The target is an Fe2OG dioxygenase domain-containing protein from a flowering plant.

Target sequence: MVVTSFSESPMATQADCDRLGELKAFDETKAGVKGLVDAGVSQVPRIFIQPPDDFTTGDTKFSFPVIDLQDMNTDPARRKEIVDMVRDASETWGFFNVVNHGISVTVLEEMKDGVRRFYEQDTEVKKQYYSRDLERKVVYNSNFDLYKAPAANWRDTFYFLMAPQPPDPQELPPAFRDILIEYKDEVMKLGFKLLELISEALGLKANHLKDMDCAEGLAMLCHYYPACPQPELTMGTTKHADNDFLTVLLQDEIGGLQVLHQDQWVDVPPMPGALVINIGDLLQLITNDRFKSVEHRVLASHKGPRVSVACFFSTALLPSLKLYGPIKELLSEENPPKYREITVRDFVAYFNAKGLDGTSALEHFKL

The starting design is a helical minibinder of 80 residues: SVENAKYELSFLELAAMQYMGQYGLDGYPEPQDLLEQIFDLPEESVSEEDEEVLEELIEKVKELIKELKEEIEEILDENQ

This is the structural model for those sequences.
Amino acid sequence: MVVTSFSESPMATQADCDRLGELKAFDETKAGVKGLVDAGVSQVPRIFIQPPDDFTTGDTKFSFPVIDLQDMNTDPARRKEIVDMVRDASETWGFFNVVNHGISVTVLEEMKDGVRRFYEQDTEVKKQYYSRDLERKVVYNSNFDLYKAPAANWRDTFYFLMAPQPPDPQELPPAFRDILIEYKDEVMKLGFKLLELISEALGLKANHLKDMDCAEGLAMLCHYYPACPQPELTMGTTKHADNDFLTVLLQDEIGGLQVLHQDQWVDVPPMPGALVINIGDLLQLITNDRFKSVEHRVLASHKGPRVSVACFFSTALLPSLKLYGPIKELLSEENPPKYREITVRDFVAYFNAKGLDGTSALEHFKL
Amino acid sequence: SVENAKYELSFLELAAMQYMGQYGLDGYPEPQDLLEQIFDLPEESVSEEDEEVLEELIEKVKELIKELKEEIEEILDENQ
Repeated sequence: MVVTSFSESPMATQADCDRLGELKAFDETKAGVKGLVDAGVSQVPRIFIQPPDDFTTGDTKFSFPVIDLQDMNTDPARRKEIVDMVRDASETWGFFNVVNHGISVTVLEEMKDGVRRFYEQDTEVKKQYYSRDLERKVVYNSNFDLYKAPAANWRDTFYFLMAPQPPDPQELPPAFRDILIEYKDEVMKLGFKLLELISEALGLKANHLKDMDCAEGLAMLCHYYPACPQPELTMGTTKHADNDFLTVLLQDEIGGLQVLHQDQWVDVPPMPGALVINIGDLLQLITNDRFKSVEHRVLASHKGPRVSVACFFSTALLPSLKLYGPIKELLSEENPPKYREITVRDFVAYFNAKGLDGTSALEHFKL
Repeated sequence: SVENAKYELSFLELAAMQYMGQYGLDGYPEPQDLLEQIFDLPEESVSEEDEEVLEELIEKVKELIKELKEEIEEILDENQ
């Protein structure tokens, strides 16, 4: 196989050795991207440099969906309107803002303040949480796929596996422990509420997706995107689709989140008091492609830091090998199943092996 | 308890697969194959599963994780 060997030229092999050493040096600082900025780095290190790409803001002619949940449980006509709007957004954008969702602005702001408070502590305090130990439920690091991805992202992440078996509260960082627990409880309630709306949007009973265990597991990722000296060279988060059922995202006012809509990158506008909702790959799979898991990315910026809290809903990381496939009630001779049945474990394993390489994991599981 | 053992096994198996994926390791048995012997038993009954078998599988996955971590450290130290 002659053509395959061209990719392993001596120059490429030497560049790979240099890259690994640079990745290891960065990782061993245990200070992440914030540590680089604190040290006054004026040029983005080459491990973060993305291939040339169009990082500009997309066309603004599109109106990003906003769905007001006011009166969803007290006015049947309003609930029907909300369900219709959820259906439309899920079939097209795969993304929408929600307002009047039941989580107070005070809780949202305190959660963002808590994330900032942690990251802005002295490095020696943060280092105690820095780890690549995948057997932990509470892990702070920079780029979970640092050694696999073709380029590192300009972002640090604090990972919390919060359901179904949350960590002992004392394992949570004191800087924002209380608000982290409160926000987790509030977002779990919202997740169940959203699954009701999504089930009804599919023409199913309100409890259908909850009874499929689509929100039994919760991972919370608290991201910190420092101001970048050369944002045109890197990404805050490389383009991807989510490997869960449903994501609830809290973002701040900085912006930079973009979704791929009709082959254009469209800004998701920051909206005070709102939460961003998006469909994950597992939900697209079980809806037989009816609801869309849409690619999205986060631009790096001169402005910062940007903080976000992403809540990923999935099954309860599995006392069993529960199989997920296209929901039978949605199938017909005109709409046959497009995917094989899978376990969430197999999907997540494939996703992790694949990494954030800009392609869809769903194609692997098609019939 | 059986439920705690099932959760721990699933959690460790996921961790093992993540170690393999995030560092591109080959040649290791897939942890799912170990679990299939227990969860694919011919009876679908909700009766208690064998906790001793689950604990034995937990120890095997822990050993696998230890081996994966050693391989990762060698790879990172050799700059390959």

The site is largely made of target loops, around Leu134, Phe144 and Leu317, beside a helix bearing Arg345 and Ala349. The binder's first helix supplies most of the contacts, with the second and third contributing at the edges. All structures and effects here come from computational prediction, and none has been confirmed by experiment. Mutations always refer to the binder.

The first variant combines p.Phe39Val, p.Ile65Thr and p.Leu76Ile, and the modelled interface deteriorates sharply. In the starting design, Phe39 rests on the target's Pro319 and Leu321, Ile65 on its Glu135, and Leu76 on its Lys24 and Tyr147. The variant cannot be placed reliably, so there are no new contacts to read. All three replacements are β-branched and may fit these surfaces less well, but their effects cannot be separated.

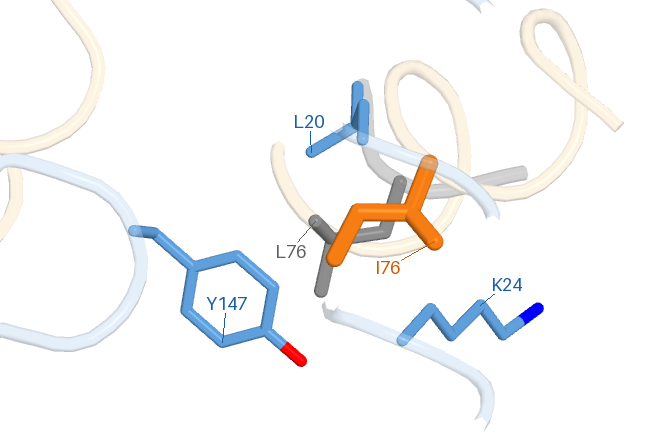
The p.Leu76Ile site with target Leu20, Lys24 and Tyr147; in the close-ups, old side chains are gray, new ones orange and target residues blue. These views use one predicted model apiece and draw its polar contacts as dashes; the text counts only contacts that most of the models share.

With p.Tyr19Leu, p.Gln22Thr and p.Leu76Ile, again on the starting design, the modelled interface also deteriorates greatly. Tyr19 lies against the target's Leu134 and hydrogen-bonds to its backbone and to Glu135, while Gln22 touches target Phe144. Leucine has no hydroxyl and threonine has less reach, either of which might matter. The binding mode is again uncertain, and the shared change at position 76 is just as much a suspect.

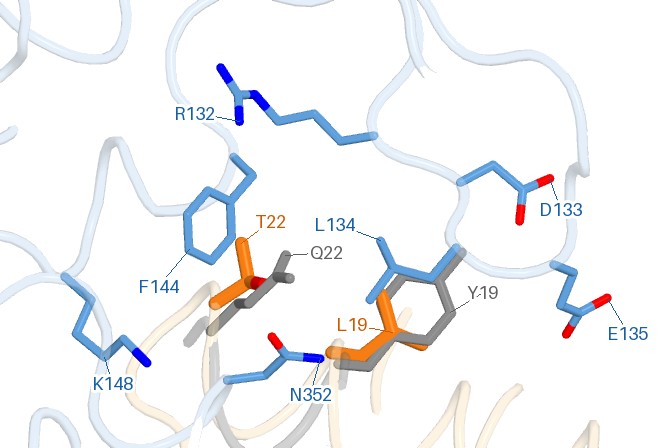
The p.Gln22Thr and p.Tyr19Leu sites, with target residues including Leu134, Glu135 and Phe144.

On its own, p.Glu13Ala leaves the modelled interface essentially unchanged. Glu13 forms a salt bridge with the target's Arg345, whereas alanine makes no lasting contact; elsewhere, binder Leu76 picks up target Leu20. The bridge appears dispensable, as ion pairs often are when water competes for both partners. The starting design is kept.

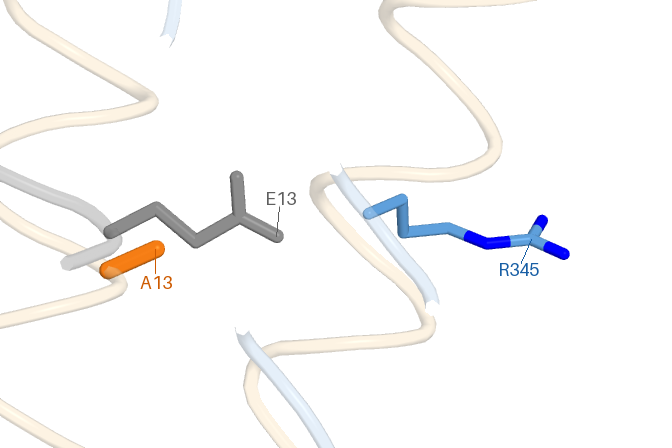
The p.Glu13Ala site beside target Arg345.

Next comes p.Met17Ile, and the modelled interface improves. Methionine lies against the target's Arg345 and Ala349, while isoleucine meets Val348, Ala349 and Asn352. A compact, less flexible hydrophobe plausibly sits better on this face of the target helix. The binder also gains a backbone hydrogen bond from Gly21 to target Lys148 and a contact from Leu35 to target Pro319, while giving up the Tyr19 hydrogen bond to target Glu135 and the Asp77 salt bridge to target Lys24. This becomes the best design so far.

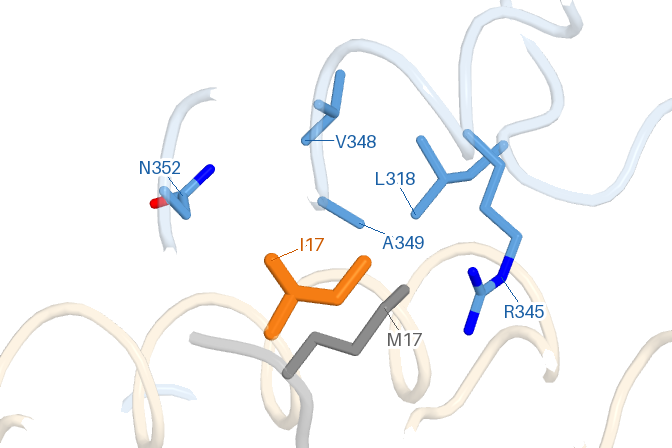
The p.Met17Ile site with target Leu318, Arg345, Val348, Ala349 and Asn352.

Adding p.Met20Phe, p.Gly24Asp and p.Pro42Val improves the modelled interface further. Neither Met20 nor Pro42 has a persistent partner, but Phe20 reaches the target's Ala353 and Val42 its Pro319. Asp24, like the glycine, only grazes target Lys148. The added nonpolar contact is a reasonable explanation, although no single mutation can be credited and the whole binder shifts. Its Lys6, Tyr7 and Leu12 gain contacts with target Pro319, Lys137 and Glu135, respectively, while its Ser10 and Leu35 leave Pro319. All three mutations are carried forward.

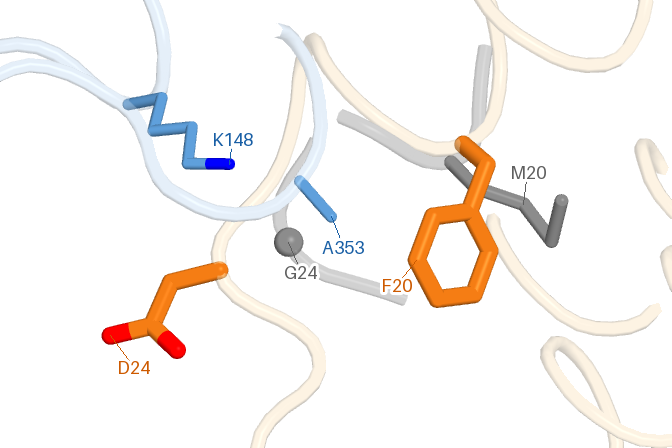
The p.Gly24Asp and p.Met20Phe sites with target Lys148 and Ala353.

The mutation p.Glu43Gln makes no appreciable difference to the modelled interface. In the best design so far, Glu43 leans on the target's Leu321 and pairs with its Arg345. Glutamine keeps the first contact and loses the salt bridge, suggesting that the charge contributes little. Glu43 stays.

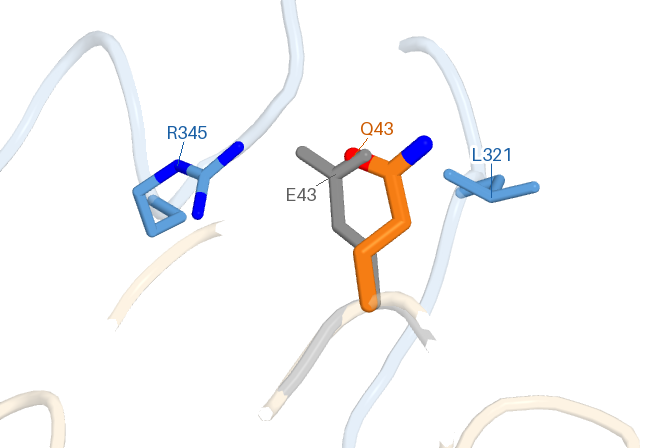
The p.Glu43Gln site with target Leu321 and Arg345.

When p.Glu13Arg, p.Ile17Glu and p.Leu76Asn are made together, the modelled interface deteriorates severely. Glu13 pairs with the target's Arg345, Ile17 covers its Arg345, Val348, Ala349 and Asn352, and Leu76 merely brushes its Leu20. No dependable placement emerges for the variant. Arginine at 13 would face a like charge, and glutamate at 17 would put a carboxylate against a largely nonpolar patch. Both are plausible penalties, but neither is isolated from the other or from Asn76, and the variant is dropped.

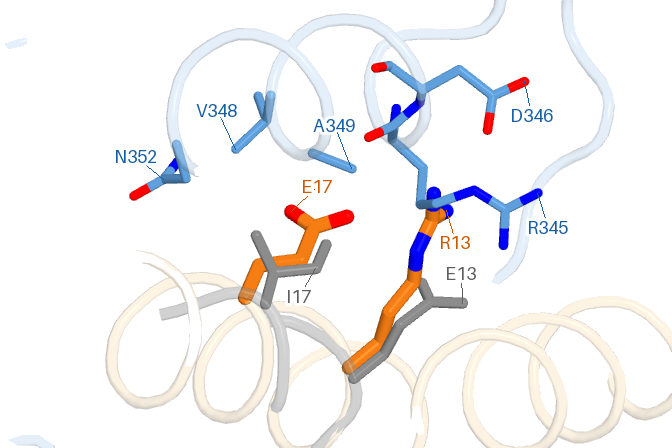
The p.Ile17Glu and p.Glu13Arg sites, with the variant superposed on the earlier design's pose, near target Arg345, Val348, Ala349 and Asn352.

With p.Ser10Ile, p.Leu12Ala and p.Pro29Leu, the modelled interface holds steady. Ser10 touches the target's Leu317 and Leu318 and hydrogen-bonds to the Leu318 backbone; isoleucine trades that bond for contact with target Pro319. Ala12 loses the leucine's contact with target Glu135, and position 29 has no regular partner either way. Elsewhere, binder Tyr19 regains its bond to target Glu135 while binder Leu14 leaves target Leu317, among other exchanges. Gains and losses may cancel, and the mutations are not kept.

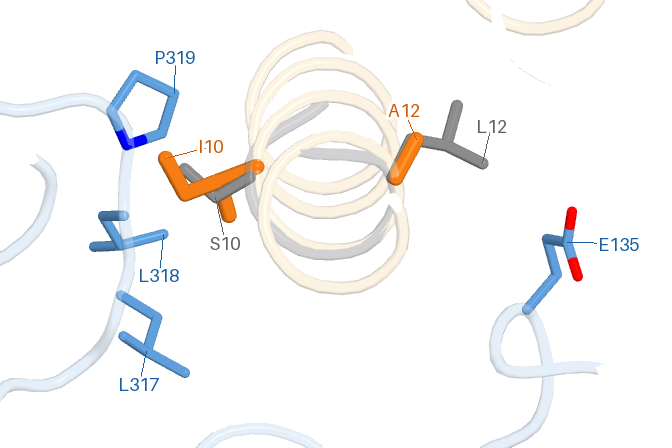
The p.Ser10Ile and p.Leu12Ala sites with target Glu135, Leu317, Leu318 and Pro319.

Shortening an acid with p.Glu43Asp leaves the modelled interface much as it is. Aspartate preserves both the contact with target Leu321 and the salt bridge to target Arg345, so side-chain length seems to matter little here.

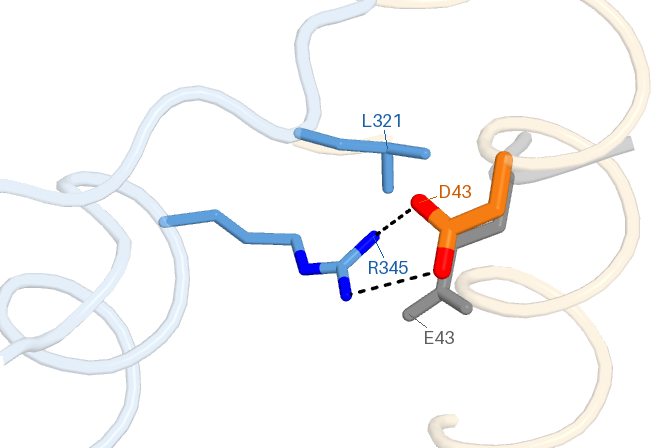
The p.Glu43Asp site with target Leu321 and Arg345.

The combination of p.Glu3Ala, p.Phe39Leu and p.Glu43Asp is likewise neutral for the modelled interface. Position 3 only skims the target's Leu318 as either residue. Phe39 now lies against target Arg345 and Ala349, and leucine retains only Arg345. Asp43 keeps its salt bridge but this time leaves target Leu321. These contacts look peripheral, and the best design so far stands.

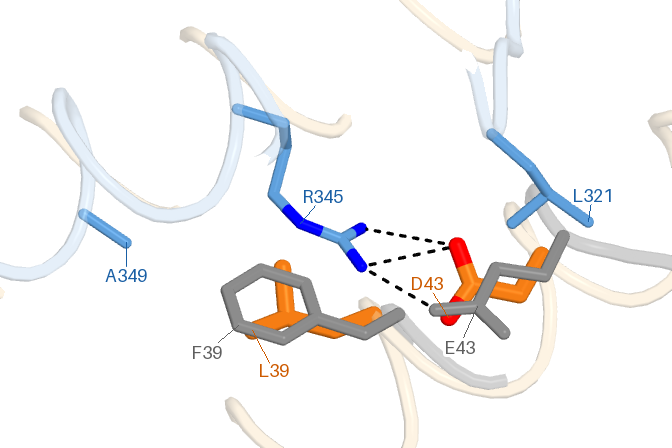
The p.Glu43Asp and p.Phe39Leu sites with target Leu321, Arg345 and Ala349.

With p.Gln22Met, the modelled interface improves. Gln22 contacts the target's Leu134 and Phe144, hydrogen-bonds to the Phe144 backbone and makes a backbone-to-backbone bond with target Lys148. Methionine gives up those bonds, keeps Leu134 and Phe144, and extends to target Arg132. A flexible nonpolar chain probably suits the leucine and aromatic ring better than an amide, which is costly to strip of water. Nearby, target Lys148 gains a backbone hydrogen bond with binder Phe20 and contact with binder Asp24, while binder Leu12 and Ile17 slip from target Glu135 and Arg345, respectively. Met22 joins the best design so far.

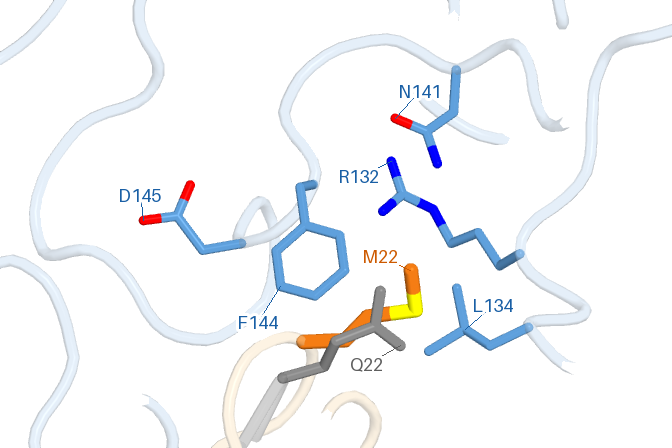
The p.Gln22Met site with target Arg132, Leu134, Asn141, Phe144 and Asp145.

Truncation by p.Glu43Ala has no real effect on the modelled interface. Alanine loses both the target's Leu321 and the salt bridge to its Arg345. Together with the glutamine and aspartate variants, this suggests that the interface depends little on this side chain.

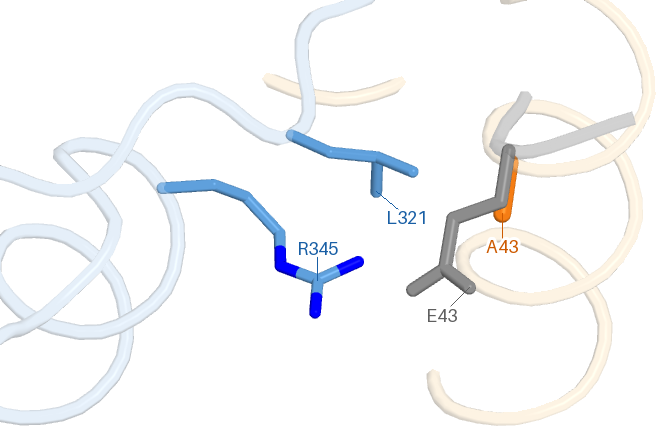
The p.Glu43Ala site with target Leu321 and Arg345.

After p.Leu12Ile, the modelled interface is about the same. Both isomers make only glancing contact with the target's Glu135, so there is presumably little for a change of shape to alter. Leu12 remains.

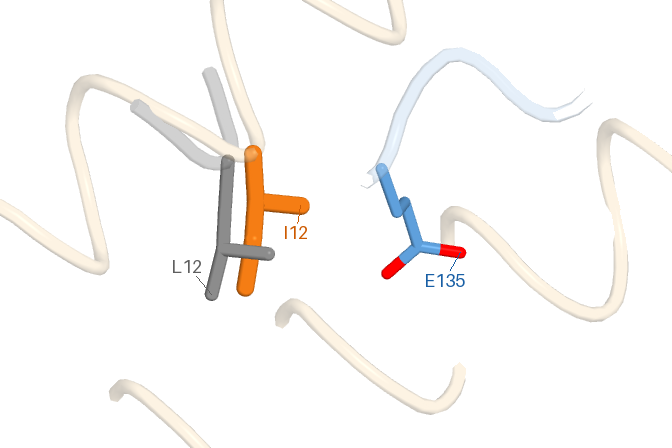
The p.Leu12Ile site beside target Glu135.

The mutation p.Asn79Phe brings no clear change in the modelled interface. Asn79 hardly reaches the target's Leu20, whereas phenylalanine lies against its Phe6, Ala12 and Leu20. The contacts do not explain why this extra packing brings no benefit, and it is not kept.

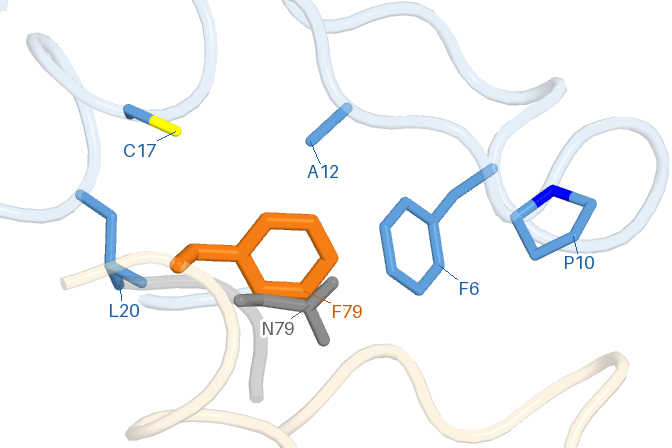
The p.Asn79Phe site with target Phe6, Pro10, Ala12, Cys17 and Leu20.

The best design overall carries p.Met17Ile, p.Met20Phe, p.Gln22Met, p.Gly24Asp and p.Pro42Val. Its modelled interface is confidently predicted and greatly improved over the start.

Final sequence: SVENAKYELSFLELAAIQYFGMYDLDGYPEPQDLLEQIFDLVEESVSEEDEEVLEELIEKVKELIKELKEEIEEILDENQ

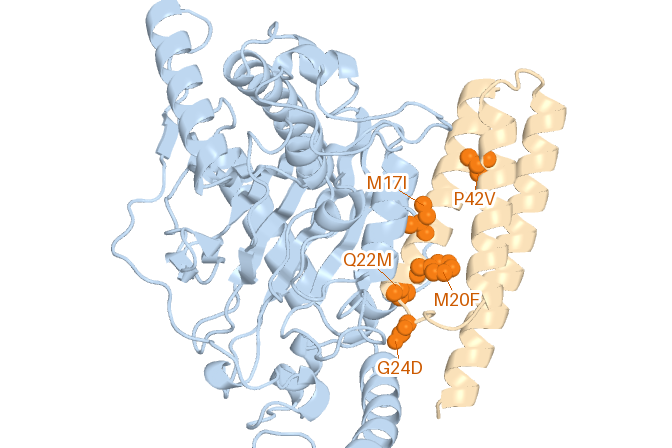
The final complex, with the target pale blue, the binder pale orange and side chains that differ from the start as orange spheres.

The predictions favor a binder whose first helix lays well-fitted nonpolar side chains across the site. The clearest preferences are a compact, branched hydrophobe at 17, against target Val348, Ala349 and Asn352, and a long, flexible one at 22, against target Arg132, Leu134 and Phe144. Phe20, Asp24 and Val42 are favored as a set, with the valine on target Pro319. Binder Tyr7, Phe11 and Leu14 gather around target Leu317, and binder Lys69 pairs with target Asp133 and Glu135, though none of these binder residues is tested by mutation.

The acids at binder positions 13 and 43 can each be removed without predicted cost, and extra bulk at 79 earns nothing. The changes to avoid are known only in combination: a positive charge at 13 with an acid at 17, loss of Tyr19 with a short residue at 22, and smaller β-branched residues at 39 and 65. Each of those variants also replaces Leu76, so keeping that leucine is the cautious choice.